The binder covered a mostly helical surface of a DUF3775 domain-containing protein from Sporosarcina, where aromatic side chains lie among charged ones. All structures and binding effects described here were computational predictions, with no experimental measurement behind them.

Target sequence: MKVYYSARRVVQGMMMSAERKVILLDMITFAKERRKLTVGEGIMTLSGATGFYDSESQIEEWEMSRKMYEYLMRLSFEDVKFVQTVMYMGRDETLEDGGDAVSLYNEVYSSLSWTAQDVEAEMIVEKMPLDEYLSRGLELMAA

Starting 65-residue minibinder: MTDEEARQVLSDAKAALAAGDKREARRLHRTIWLAAVGSPEPITDEVRNIYFEVDGLYRAAGLPR

The two are predicted to dock like this:
Amino acid sequence: MKVYYSARRVVQGMMMSAERKVILLDMITFAKERRKLTVGEGIMTLSGATGFYDSESQIEEWEMSRKMYEYLMRLSFEDVKFVQTVMYMGRDETLEDGGDAVSLYNEVYSSLSWTAQDVEAEMIVEKMPLDEYLSRGLELMAA
Amino acid sequence: MTDEEARQVLSDAKAALAAGDKREARRLHRTIWLAAVGSPEPITDEVRNIYFEVDGLYRAAGLPR
């Protein structure tokens, strides 16, 4: 006997595989670590330019951004599109009671235009606060 | 990106920010970001430090990252 799952549940499962969930969790972890390194941003001065030069946290933030970019560039372009779509869901969207996360994902995905993997990866990595966007987007998807 | 190219980006970013030209400031920030963050090749310390300065000016101006 063949059991059909609802189209909604099947599509959600296909869009967020176990591998894709790991990708989102990894990016959230990296982004949280990076944001901790930016806590002192508002205290930079011109006389501190050499201090920024030697600042361990500024170098660590830079190294984390490079790590995140390299991570995204090792994925398929389709996985990068997935991450970016979840990010914008978390930034811009709300599910009402009884809302359909799959329909929302598809609406956001369809509203985006895609240039190239390197461009889209740069757009993801430069977002602040990326960890909040991805975490909220993951919450919407996984409900 | 050469050191000279990075120095030009810094000079242009300062001018764009002083003029309130947010679109140009954003373009210049992206240019140095791709060179310093997105490049698979090593960069000089000068290019990296110019990126830090441009990024700091960009953030101090309240522009989106």
């Amino acid at each position: 006997m063949k059991v059909y799952y609802s189209a909604r549940r099947v599509v959600q499962g296909m869009m967020m595989s176990a591998e894709r969930k790991v990708i989102l969790l990894d990016m959230i972890t990296f982004a949280k670590e990076r944001r901790k390194l930016t806590v002192g941003e508002g205290i930079m001065t011109l006389s501190g330019a050499t201090g920024f030069y030697d600042s361990e946290s500024q170098i660590e933030e830079w190294e984390m951004s490079r790590k995140m970019y390299e991570y995204l560039m090792r994925l398929s372009f389709e996985d990068v599109k997935f991450v970016q779509t979840v990010m914008y869901m978390g930034r811009d969207e709300t599910l009402e009671d009884g809302g359909d996360a799959v329909s929302l994902y598809n609406e956001v995905y369809s509203s985006l235009s895609w240039t190239a993997q390197d461009v889209e990866a740069e757009m993801i990595v430069e977002k602040m606060p990326l960890d909040e966007y991805l975490s909220r987007g993951l919450e919407l998807m996984a409900a | 990106m050469t050191d000279e190219e990075a120095r030009q980006v810094l000079s242009d970013a300062k001018a764009a920010l002083a003029a309130g030209d947010k679109r140009e400031a954003r373009r210049l920030h992206r240019t140095i970001w791709l060179a310093a963050v997105g490049s698979p090749e090593p960069i000089t310390d000068e290019v990296r430090n110019i990126y830090f300065e441009v990024d700091g000016l960009y953030r101090a101006a309240g522009l989106p990252r």

The binder's second helix lay against target residues W62, S65, R66, Y69, E122 and V125, while its third met Q58, I59, E61 and W62. Each step edited the incumbent, the best design up to that point, which stayed in place unless surpassed.

The first step made Y58F in the binder's third helix, where the tyrosine had no lasting target contact. The edit was predicted to destabilize the complex, and no reliable pose emerged. The contacts did not explain why the hydroxyl mattered.

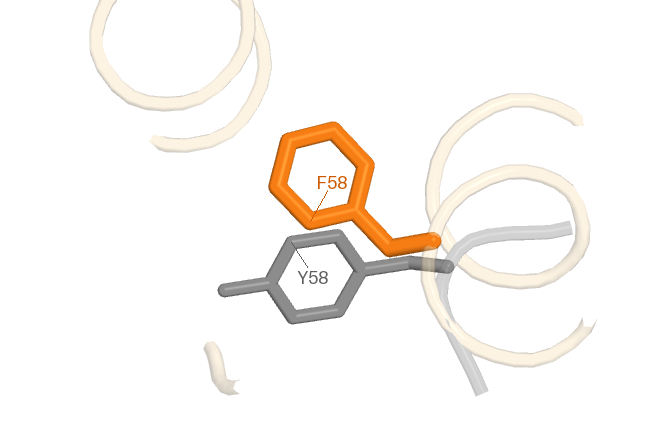
Y58F is shown with the old side chain gray and the new one orange; target residues, blue in the close-ups, are too distant to appear here. In every panel, a dashed line is a polar contact in that particular model; only those that persist from model to model count as bonds in the text.

Step two combined A36E, V37L and R59M. The backbone of A36 had hydrogen-bonded to target W62 and R66, V37 had rested against S65 and R66, and R59 had formed salt bridges with E41 and E61. Together the edits were predicted to destabilize the complex greatly, leaving its arrangement uncertain. Crowding and lost charge pairing were both plausible causes.

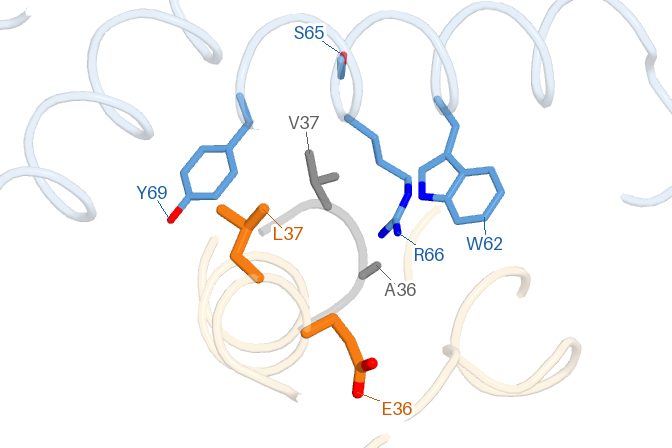
V37L and A36E are overlaid on the earlier pose, beside target W62, S65, R66 and Y69.

In step three, L34M replaced a second-helix leucine that lay against target E122. This was predicted to stabilize the complex, and the variant became the incumbent. The methionine only grazed Y69, D118 and E122, so its flexibility may have offered an easier fit.

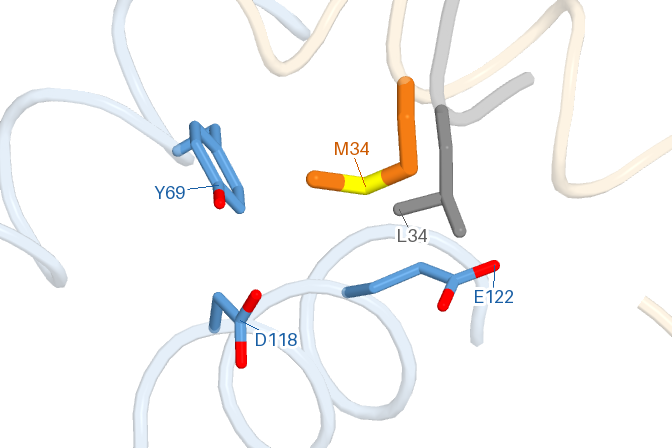
L34M is shown with target Y69, D118 and E122.

Step four brought Y51S, F52Y and R59K to the third helix. Both aromatic residues had touched target W62, F52 had also reached Q58 and I59, and R59 had paired with E61. A large destabilization was predicted, with no dependable pose. Stripping a ring from beside W62 may have contributed, although no edit was isolated.

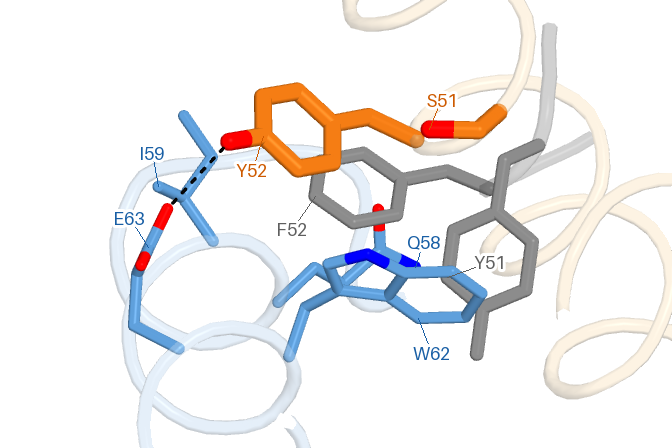
F52Y and Y51S appear with target Q58, I59, W62 and E63.

A36G, the fifth step, removed the methyl group from the residue whose backbone bonded to target W62 and R66. It was predicted to destabilize the complex severely, and the binder could not be placed with confidence. Glycine can make the same backbone bonds, but perhaps loosened the helix that presented them.

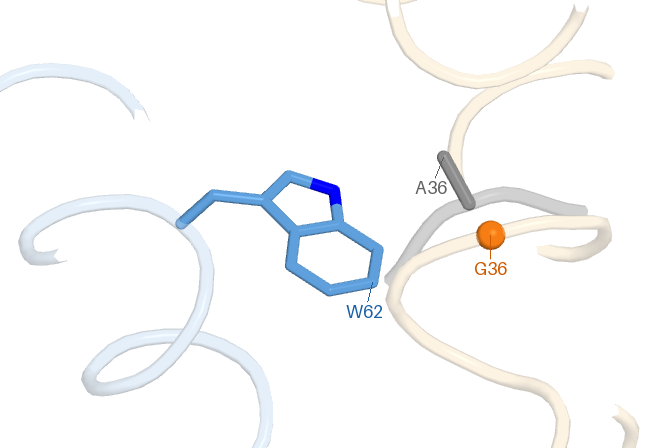
A36G is shown beside target W62.

Step six enlarged that same alanine through A36M. Here too the complex was predicted to be far less stable, and its geometry was unresolved. Taken with the glycine result, this suggested a site needing both helical support and a small side chain.

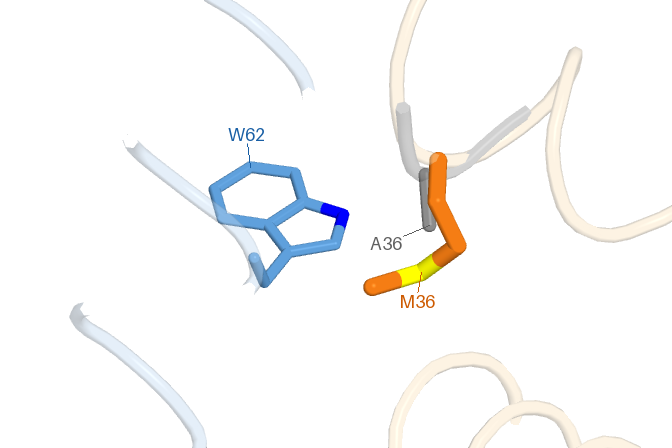
A36M is shown beside target W62.

The seventh step, G38I, altered a second-helix glycine that just brushed target Y69. The prediction was a strongly destabilized complex without a credible pose. A bulky, branched side chain probably fitted poorly so near the target.

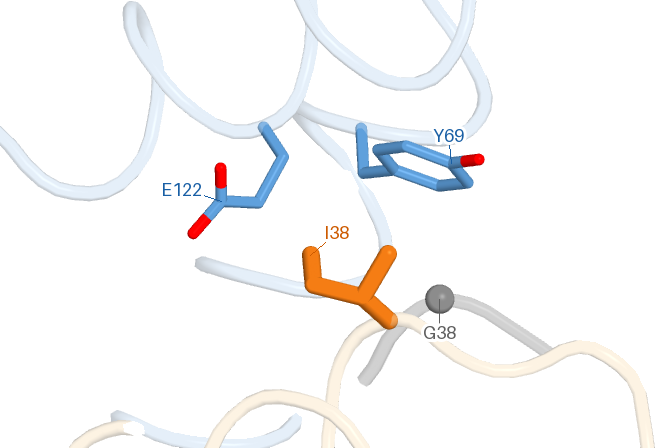
G38I appears with target Y69 and E122.

Step eight joined W33F, P40G and D55N. W33 had lain against target Y69, E122, V125 and E126, the loop residue P40 had skimmed R66, and D55 had no persistent contact. The set was predicted to stabilize the complex and was carried forward.

F33 retained E122 and V125, while G40 and N55 held no steady contact. Binder residues A36 and S39 lost their backbone bonds to R66, but R59 reached target T38, P64 met E126, and the backbone of R65 bonded to R91. A smaller ring or a freer loop may have let the binder settle differently.

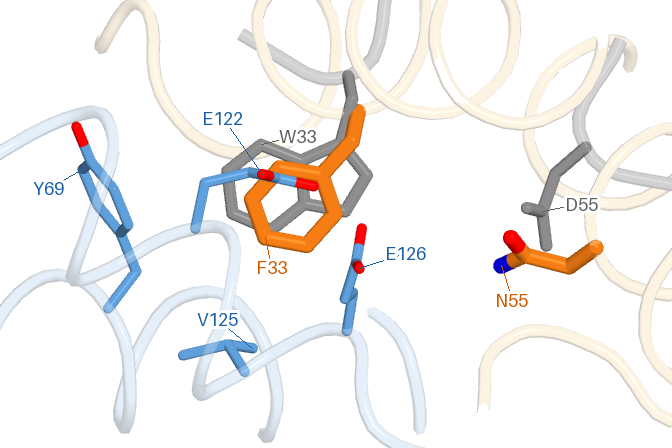
W33F and D55N are shown with target Y69, E122, V125 and E126.

Step nine applied A36L, V37L and Y51T. A36 had bonded to target W62 through its backbone, V37 had touched S65, R66 and Y69, and Y51 had leaned on W62. These edits were predicted to destabilize the complex markedly, and no trustworthy pose remained. Added bulk at 36 and 37, or the missing ring, could have been responsible.

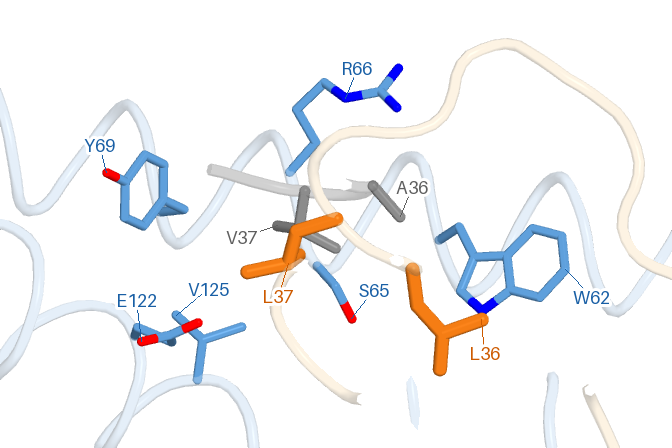
V37L and A36L appear with target residues including W62, S65, R66 and Y69.

The tenth step made H29R, A36V and G38V in the second helix. H29 and G38 had lightly touched target E126 and Y69, respectively, and A36 had bonded to W62. A steep loss of stability was predicted, with the binder's placement in doubt. Branched valines may have crowded two tight positions.

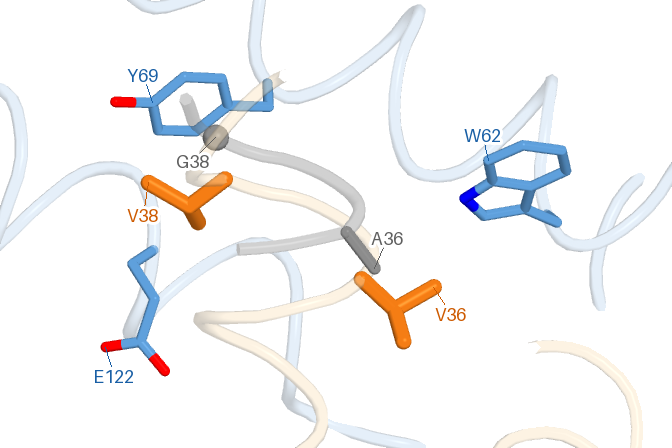
A36V and G38V are shown with target W62, Y69 and E122.

R30W, A36T and Y51H made up step eleven. R30 had lain against target E122 and formed a salt bridge with it, while A36 and Y51 had engaged W62. The combination was predicted to destabilize the complex greatly and gave no reliable pose. Tryptophan could not replace the charge pair, though the other edits were also suspect.

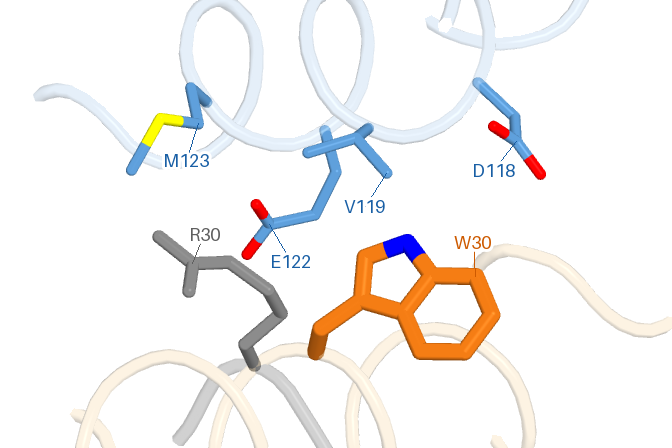
R30W appears with target D118, V119, E122 and M123.

Step twelve introduced R30S, A36I and L63F, changing the same partners of target E122 and W62 along with a loop leucine that grazed M128. The complex was predicted to be much less stable, with no convincing arrangement. Given the earlier results at position 36, the lost salt bridge could not be singled out.

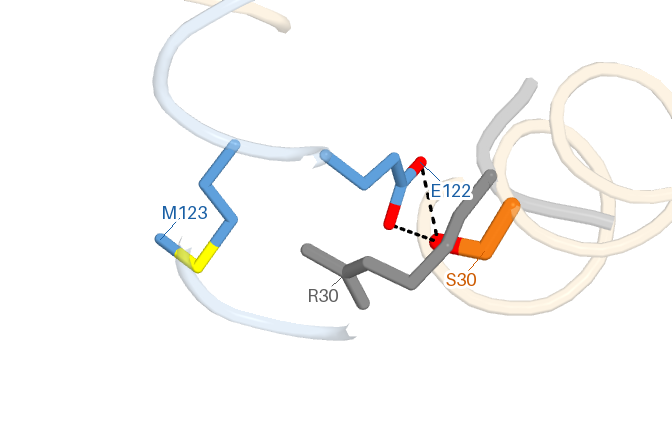
R30S is shown with target E122 and M123.

In step thirteen, F33Y added a hydroxyl to the ring resting against target E122 and V125. It was predicted to destabilize the complex sharply, and the pose became uncertain. Since the larger tryptophan had been accommodated earlier, the hydroxyl's polarity or direction seemed a likelier cause than overall size.

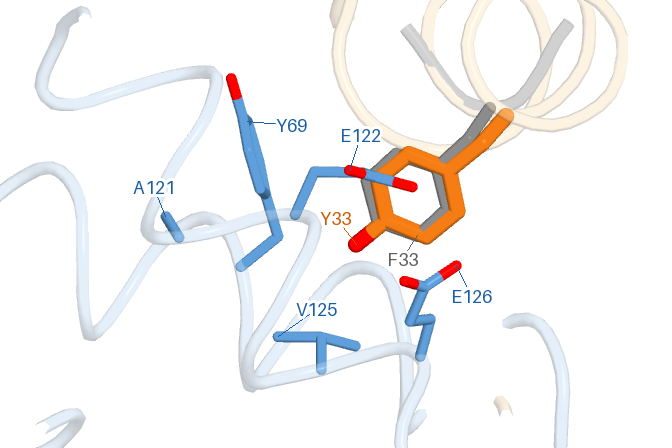
F33Y appears with target Y69, A121, E122, V125 and E126.

Step fourteen, R48Y, replaced a third-helix arginine that lay against target W62. The edit was predicted to destabilize the complex. Y48 touched Q58, I59 and W62 and hydrogen-bonded to the backbone of I59, and other contacts formed elsewhere. However, binder R30 lost its salt bridge to E122, M34 left E122, and F52 left I59. Those losses may have outweighed the gains.

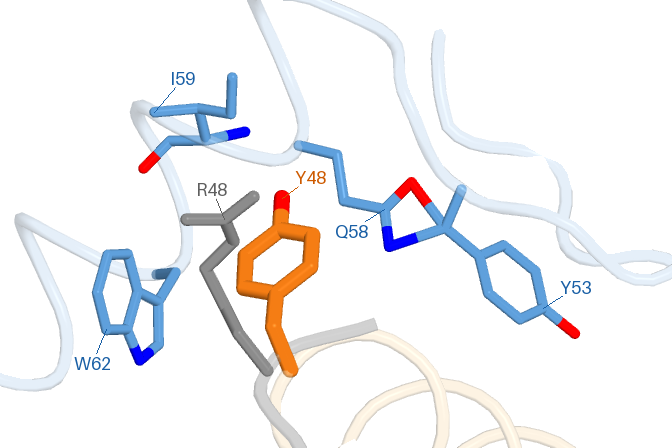
R48Y is shown with target Y53, Q58, I59 and W62.

Step fifteen combined G38A, R48W and P64H, at residues that had grazed target Y69, rested on W62 and touched E126, respectively. Predicted to stabilize the complex, this variant became the incumbent.

The pose shifted, with A38 now against Y69 and W48 against I59 and W62. H64 contacted M128 and formed a backbone-to-backbone hydrogen bond with it, possibly using the amide hydrogen that proline lacks. Binder H29 gained a hydrogen bond to E122, R30 reached V119 and M34 met D118, while F52 left I59 and R59 left T38. Better nonpolar contact may also have helped, but no edit could be credited alone.

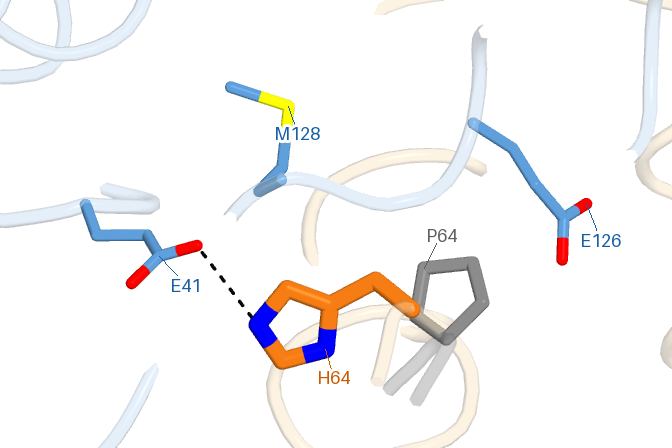
P64H appears with target E41, E126 and M128.

The sixteenth step made A18E, H29Y and Y58F. A18, in the first helix, had no stable target contact, H29 had hydrogen-bonded to target E122, and Y58 by now touched and hydrogen-bonded to E126. A large destabilization of the complex was predicted. Y29 lay against E122 and E126 without the hydrogen bond, and neither E18 nor F58 held a contact. Losing polar partners for both glutamates was a likely cause.

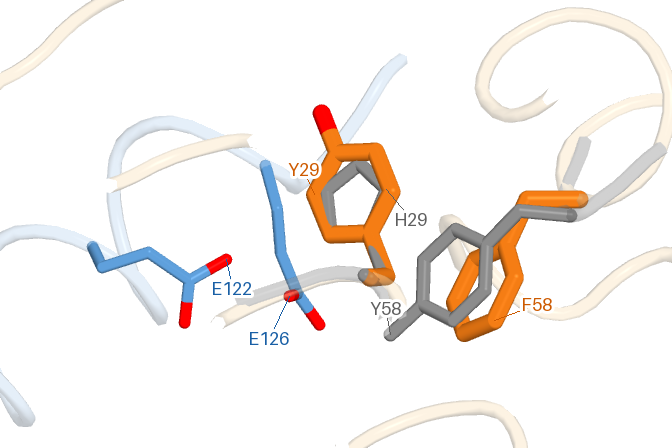
H29Y and Y58F are shown with target E122 and E126.

Step seventeen comprised A38L, E53Q and Y58T. A38 had rested against target Y69, E53 had no lasting contact, and Y58 had bonded to E126. The edits were predicted to destabilize the complex greatly. L38 reached S65, Y69 and E122 in a shifted pose, while Q53 and T58 made no steady contact. Binder R26 paired with E126 and F33 met it, but H29 and R30 lost their bonds to E122, and F33 left Y69. Leucine may have displaced the helix, and threonine was probably too short to reach E126.

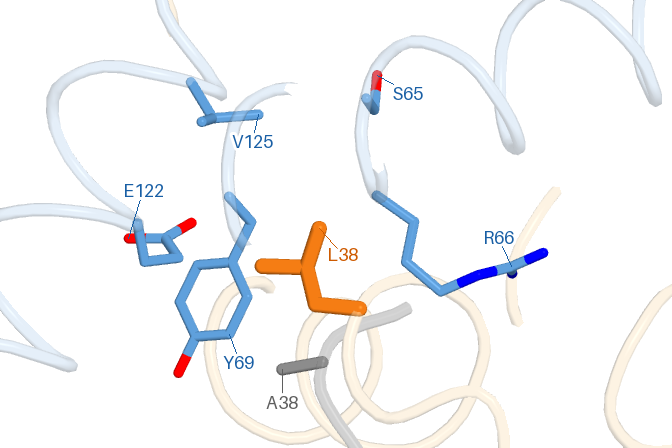
A38L appears with target S65, R66, Y69, E122 and V125.

The best design overall came from step fifteen and carried W33F, L34M, G38A, P40G, R48W, D55N and P64H. It was predicted to form a far more stable complex than the starting design, with a confidently modelled interface.

Final sequence: MTDEEARQVLSDAKAALAAGDKREARRLHRTIFMAAVASGEPITDEVWNIYFEVNGLYRAAGLHR

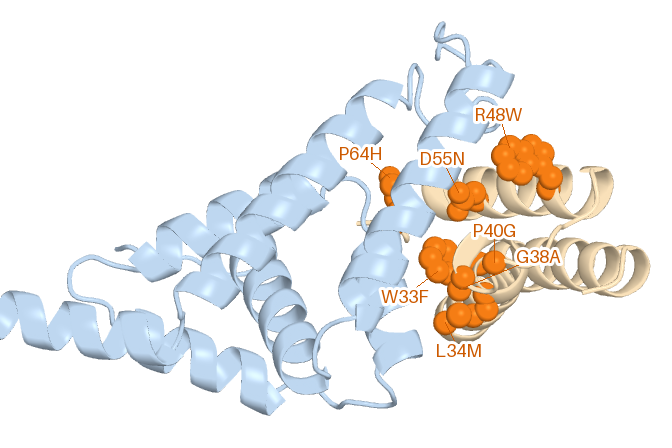
The whole final complex is shown with the target pale blue, the binder pale orange and the side chains that differ from the start as orange spheres.

The predictions favored a binder that gathered aromatic residues W48, Y51 and F52 around target W62 and set F33 against Y69, E122 and V125, with a flexible M34 nearby. The target's acidic residues were best met by polar partners: H29 and R30 for E122, R26 and Y58 for E126, and R59 for E61. Binder V37 lay against S65 and R66, and the backbones of H64 and R65 secured the tail to target M128 and R91. Alanine was favored at binder positions 36 and 38, where space appeared limited. The changes to avoid were any tested replacement of A36, bulky residues at 38, tyrosine at 33 or 48, and removal of the Y58 hydroxyl.